Designing a nanobody against a DUF4258 protein

The target is a DUF4258 domain-containing protein from Clostridia, possibly just one domain of it. The site spans several strands, a turn following a helix, and the C-terminal tail.

Target sequence: MKLRFTAHAEKQLIERKLDKKLVGETVCNPERIIPQGQDVLIYQKVYKETGKEYLLRVAVKLSGDSHVVLTAYKTSKIKKYGGDKS

Starting nanobody: QVQLVESGGGLVQTGDSLRLSCAASGRTLILLTMGWFRQAPGKERELVAAISVRSGSTYYADFAKGRFTISRDNAKNMLYLRMSSLKPEDTAVYYCAASTWNVDVLEERDYDYWGQGTQVTVSS

Modelled complex:
């Protein structure tokens, strides 16, 4: 898998204090992939931090054989974004 | 949009082996788990085996352990079930199924895409 980040995504990761390695890990080994429109896939996985769970959501555009990260964010609203099976 | 098409079912005798195939097409990149289910007449559809698309980790129902092998050809988007030592109680319609989830995918409701099914009949 060839993984690239847009300039916007790189800036957002810094601003949101998101570990680029963790974002890459989520794209490589997601718990769920959700289509969002025709060109974007949401790769997501639940992680634990200090005894609390959060959902990391990574928006990816497929360009040839490359996965292009457009943005990423974490949220505690796991159920709202389809991060669990309840 | 994802499509699943099973093949390889048929009539066999007790003790025979049979390999089922499932071709996946369409937007298959979103599929994280694939599995085989079966439904005998008058019974609920039940999981036979499942495989994680990315890790290759497998799960087998108790009745399938030691007799059935699930496998996948990633390059061809093909899912297989090799069944050996077949018994009359294995008679069922076998379904290929796929999920956009990679965790907790052991129940029918966890699978988003289904094939039409292929009949396997095992005579005594």
């Amino acid at each position: 898998m060839k993984l690239r980040f847009t300039a916007h995504a790189e800036k957002q990761l810094i601003e949101r204090k998101l570990d680029k390695k963790l974002v890459g890990e989520t794209v490589c080994n997601p718990e769920r992939i959700i289509p969002q429109g025709q060109d974007v896939l949401i790769y997501q996985k639940v992680y634990k931090e200090t005894g609390k769970e959060y959902l990391l959501r990574v928006a990816v555009k497929l360009s040839g054989d490359s996965h292009v990260v457009l943005t990423a964010y974490k949220t505690s609203k796991i159920k709202k974004y389809g991060g669990d099976k309840s | 949009q994802v499509q699943l098409v099973e093949s390889g079912g048929g009539l066999v005798q007790t003790g025979d082996s049979l390999r089922l195939s499932c071709a996946a097409s369409g937007r298959t990149l979103i599929l994280l788990t694939m599995g085989w289910f079966r439904q005998a007449p008058g019974k609920e559809r039940e999981l036979v085996a499942a495989i994680s698309v990315r890790s290759g980790s497998t799960y087998y129902a108790d009745f399938a352990k030691g007799r059935f092998t699930i496998s996948r050809d990633n390059a061809k988007n093909m899912l297989y079930l090799r069944m050996s030592s077949l018994k009359p109680e294995d008679t069922a319609v076998y379904y290929c199924a796929a999920s956009t989830w990679n965790v907790d995918v052991l129940e029918e409701r966890d699978y988003d895409y289904w094939g039409q099914g292929t009949q396997v009949t095992v005579s005594s």

On the target, the stretch from Cys28 to Pro35 offers backbone hydrogen bonds and the charges of Glu31 and Arg32. Ile33, Pro35, Leu41 and Leu62 form a hydrophobic patch, and the tail carries Lys85. Numbering is sequential along each chain and follows no antibody scheme.

All structures and effects here come from computation, not from experiment. Each step makes its swaps on the running best, initially the starting nanobody.

1. Should we consider R54P+R109Y a downgrade from the running best? Yes, a large predicted downgrade. Binder Arg54 hydrogen-bonds to the backbone of target Val27 and Cys28 and rests against Pro30, while binder Arg109 has no steady contact. The variant cannot be placed reliably. Proline cannot donate those hydrogen bonds, a plausible cause, though neither swap is tested alone.

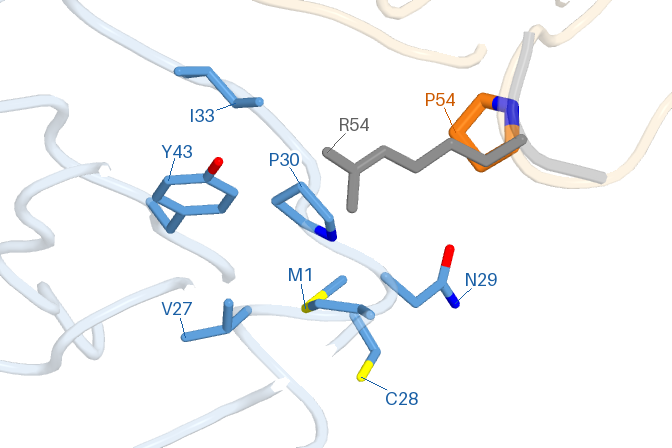
R54P overlaid on the earlier pose near target Val27, Cys28 and Pro30, with the old side chain gray, the new one orange and target residues blue. In every panel, a dashed line is a polar contact in that particular model; the text follows the consensus of the predictions, so the two can differ.

2. Would L32I+V103I outcompete the running best for the target? No, it is predicted to lose badly. Binder Leu32 sits against target Pro30, Arg32 and Ile33, and binder Val103 against target Glu31. Both swaps look conservative, yet no dependable binding arrangement emerges. Perhaps isoleucine, branching nearer the backbone, fits position 32 poorly.

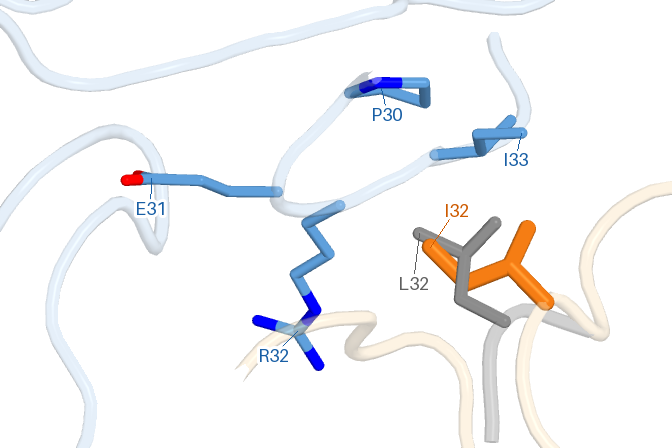
L32I beside target Pro30, Arg32 and Ile33.

3. Is binding diminished in the L29I+D104R variant? No, predicted binding is enhanced, and both swaps carry forward. In CDR1, binder Ile29 covers target Leu41 and Leu62 as leucine does. In CDR3, Arg104 only grazes target Lys85, and binder positions 103 and 104 lose their backbone hydrogen bonds to it. These contacts do not explain the gain.

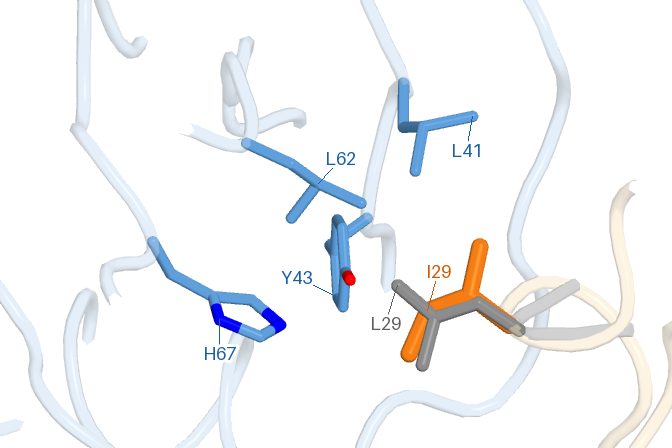
L29I beside target Leu41 and Leu62.

4. Does I29N+R104H disrupt association with the target? Yes, modelled association suffers. Binder His104 gains packing and a backbone hydrogen bond with target Lys85, but binder Asn29 loses target Leu41, keeping only Leu62. A polar amide probably suits this greasy patch less than isoleucine does.

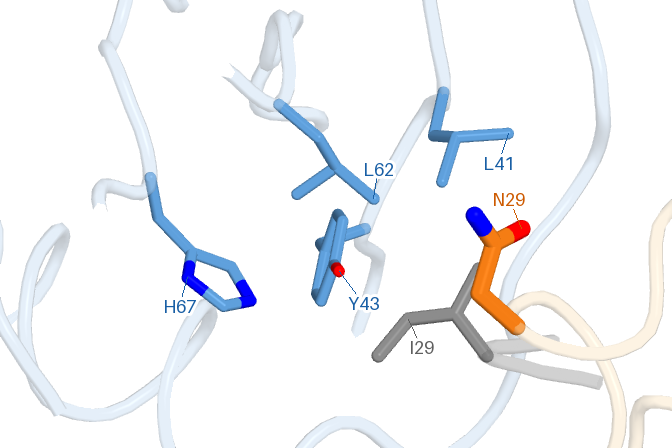
I29N beside target Leu41 and Leu62.

5. Does R27L+I29M+D110E count as a downgrade? No, it is predicted to be a lateral move, and the running best stays. Binder position 27 gives up a hydrogen bond to the target Gln38 backbone and merely brushes Pro35 and Leu41, while binder Ile30 gains contact with target Leu41. The binder's Met29 keeps the hydrophobic contacts and Glu110 keeps the salt bridge to target Lys85, so similar chemistry seems to serve.

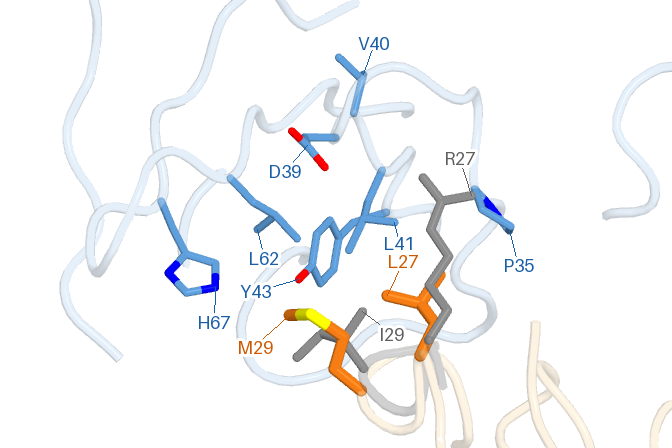
R27L+I29M near target Pro35, Leu41 and Leu62.

6. Would R27T+I29S+L32V outcompete the running best? No, we expect it to lose by a wide margin. All three CDR1 side chains shrink, and no convincing complex forms. The originals together touch target Pro30, Arg32, Ile33, Pro35, Leu41 and Leu62, a surface the smaller replacements probably cannot cover.

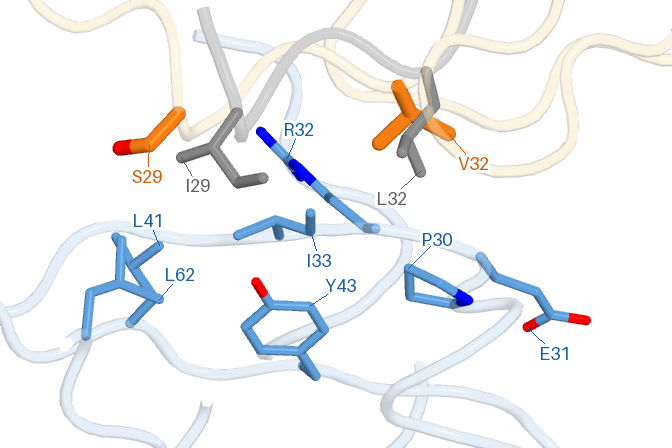
I29S+L32V near target Pro30, Ile33, Leu41 and Leu62.

7. Is binding diminished with R27L+N102R+V103R? No, computed binding is enhanced, and this becomes the running best. Binder Arg103 replaces valine's packing with a salt bridge to target Glu31. Binder Arg102 keeps asparagine's backbone pairing with that glutamate and adds a hydrogen bond to the target Pro30 backbone, despite the like charge of Lys45 nearby. Binder Leu27 lies against target Pro35 and Leu41. Positive charge around the glutamate plausibly helps, but the swaps share the credit.

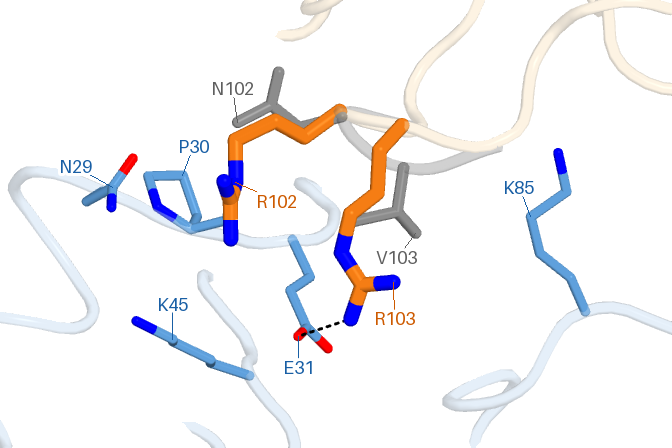
N102R+V103R near target Pro30, Glu31 and Lys45.

8. Does L27V+T100D disrupt association? Yes, severely, in the prediction. Binder Thr100 hydrogen-bonds to target Arg32 and pairs backbones with Ile33. Aspartate might seem a natural partner for arginine, yet the variant finds no trustworthy placement. Burying a charge may be costly, or the shorter binder Val27 may miss target Pro35 and Leu41.

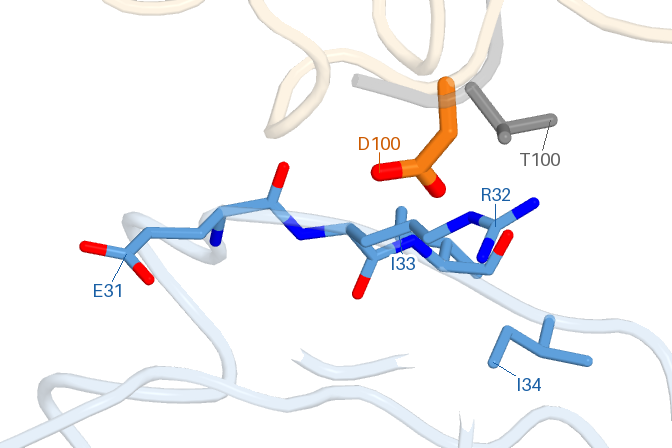
T100D overlaid on the earlier pose beside target Arg32 and Ile33.

9. Should we call I30K+D110E a downgrade? Yes, a steep one, as modelled. Binder Lys30 still touches target Ile33 and Pro35, but brings charge to a hydrophobic surface. Binder Glu110 trades the salt bridge with target Lys85 for packing and a backbone hydrogen bond, and binder Arg104 loses the backbone bond it has regained there. Since D110E is tolerated in step 5, suspicion leans toward I30K.

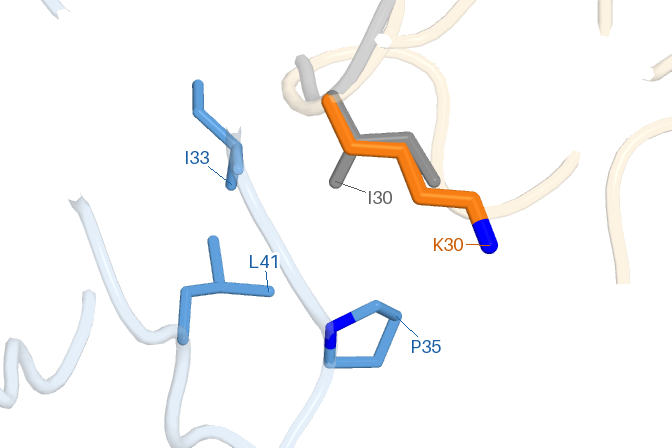
I30K beside target Ile33, Pro35 and Leu41.

10. Would R102Y+D110T beat the running best to the target? No, it is expected to fall far behind. Binder Tyr102 holds target Glu31 but loses the bond to Pro30, and neutral binder Thr110 cannot form the salt bridge with target Lys85. Backbone bonds from binder Thr100 and Arg104 also vanish, suggesting that CDR3 loosens more widely.

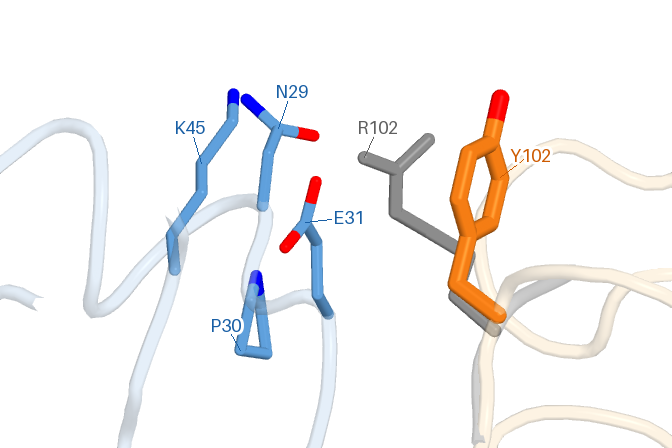
R102Y beside target Pro30, Glu31 and Lys45.

11. Is binding diminished in the L32F+T100V+D110T variant? Yes, predicted binding is greatly diminished, and the binder's position becomes uncertain. Valine lacks the hydroxyl that binder Thr100 offers target Arg32, and binder Thr110 lacks the charge for target Lys85. Phenylalanine may also crowd the spot that binder Leu32 fills. Any of these could contribute.

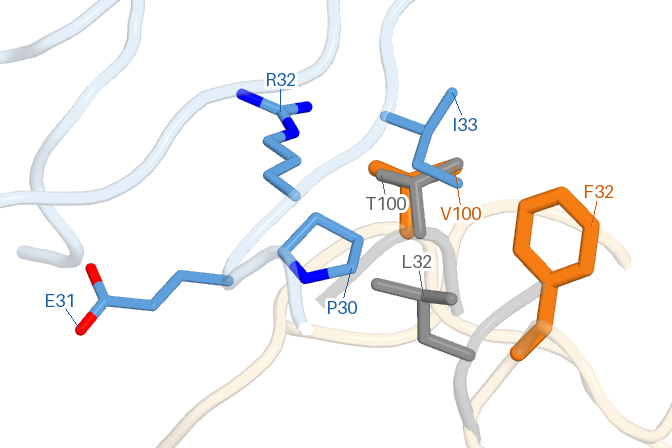
L32F+T100V overlaid on the earlier pose near target Pro30, Arg32 and Ile33.

12. Does R102K+R109L disrupt association? Yes, computed association is weaker. Binder Lys102 keeps the charge and the contacts with target Glu31, but hydrogen-bonds to target Asn29 instead of the Pro30 backbone. Binder position 109 makes no lasting contact either way. Arginine's broad tip may fit better at 102, or R109L may act indirectly.

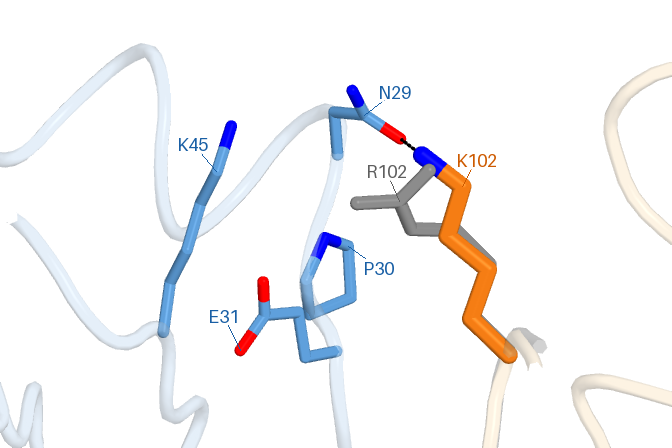
R102K beside target Asn29, Pro30 and Glu31.

13. Is S52R+R54K a downgrade from the running best? No, it is a predicted upgrade, and both CDR2 swaps are kept. Binder position 52 has no steady contact before or after. Binder Lys54 retains the hydrogen bond to the target Cys28 backbone while losing Val27 and Pro30. The contacts leave this improvement unexplained.

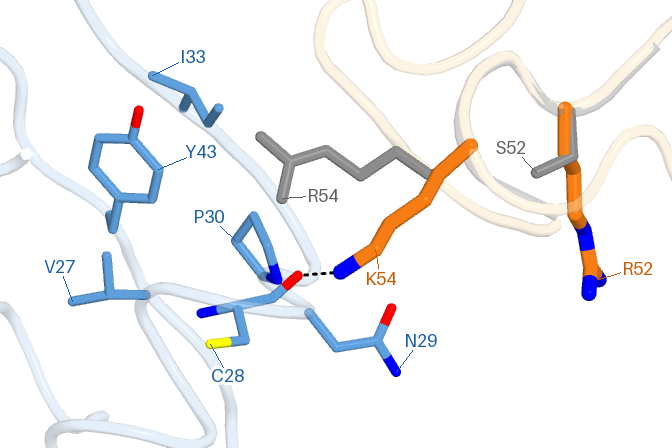
S52R+R54K near target Val27, Cys28 and Pro30.

14. Would I30F+R102L outcompete the running best? Plausibly not; they are modelled as evenly matched, so neither swap is kept. Binder Phe30 holds target Ile33 and Pro35 but not Leu41. Binder Leu102 drops the hydrogen bonds to target Asn29 and Pro30 while preserving the backbone pairing and packing with Glu31. Relief from repulsion by target Lys45 may offset the losses.

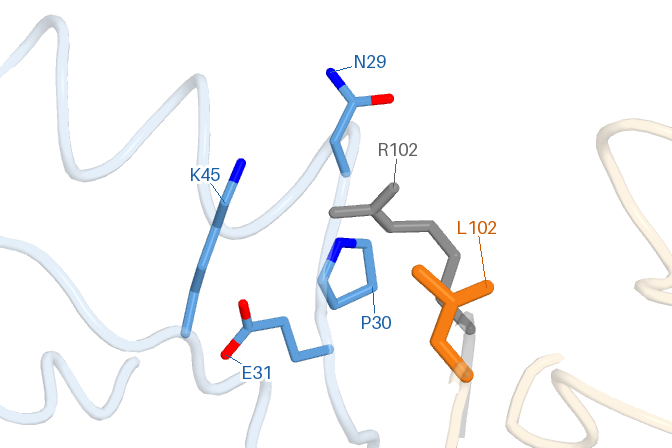
R102L beside target Asn29, Glu31 and Lys45.

15. Is binding diminished with L27F+T100N+R104L? Yes, it is predicted to be diminished. Binder Phe27 settles against target Leu41 and Leu62, and binder Asn100 adds contacts with target Arg32 and Ile33. However, the binder's Leu104 and Trp101 let go of target Lys85, binder Leu32 leaves target Pro30, and binder Arg103 switches its salt bridge from target Glu31 to Asp84. The wider rearrangement seems to outweigh the local gains.

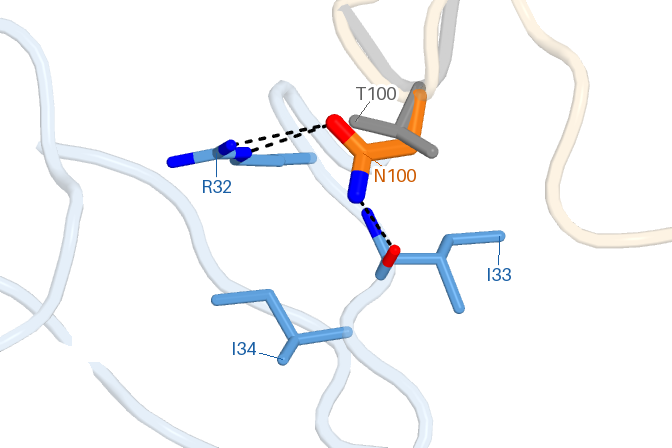
T100N beside target Arg32 and Ile33.

16. Does W101L+R103H+R104T disrupt association? Yes, modelled association is disrupted. Binder Trp101 spans target Arg32 and Gly82 through Lys85, whereas leucine reaches only Arg32 and Lys85. Binder His103 offers target Glu31 a hydrogen bond in place of a salt bridge, and binder positions 104 and 110 lose their bonds to target Lys85. A looser hold on the tail probably contributes.

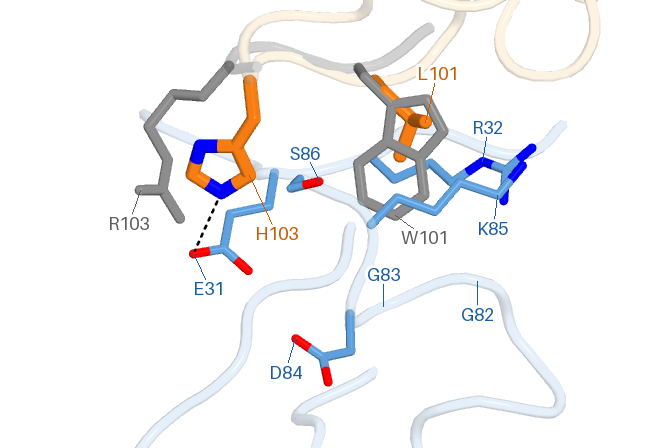
W101L+R103H near target Glu31, Arg32 and Gly82 through Ser86.

The best design overall comes from step 13. It carries R27L+L29I+S52R+R54K+N102R+V103R+D104R and is predicted to bind far better than the start, with a confidently modelled interface.

Final sequence: QVQLVESGGGLVQTGDSLRLSCAASGLTIILLTMGWFRQAPGKERELVAAIRVKSGSTYYADFAKGRFTISRDNAKNMLYLRMSSLKPEDTAVYYCAASTWRRRVLEERDYDYWGQGTQVTVSS

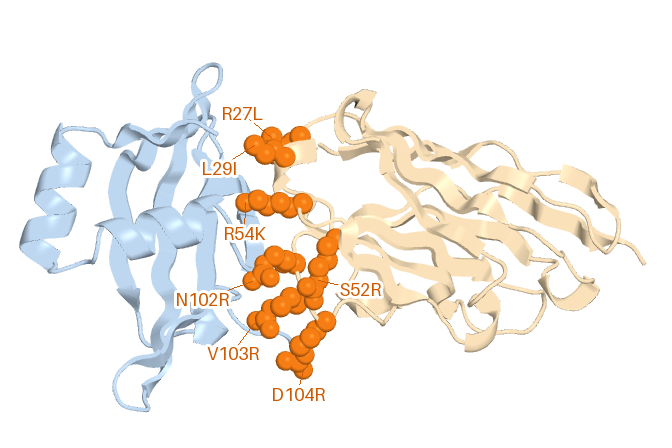
The final complex, with the target pale blue, the binder pale orange and side chains that differ from the start as orange spheres.

So what does this target want? In the binder's CDR1, the predictions favor hydrophobic side chains at 29 and 30, and leucine at 32. In CDR2, they favor a hydrogen-bond donor at 54 for the target Cys28 backbone, best as lysine alongside binder Arg52. In CDR3, they favor Thr100 and Arg102 pairing with the target backbone, though leucine at 102 is tolerated alongside I30F. They also favor a broad Trp101 against the target's tail, a positive Arg103 for target Glu31, and an acid at 110 for target Lys85. They disfavor small or polar replacements at 29, charge at 30, reshaping 32, proline at 54, replacing Thr100 and neutralizing 110, though each of these lessons is inferred from swaps made in combination.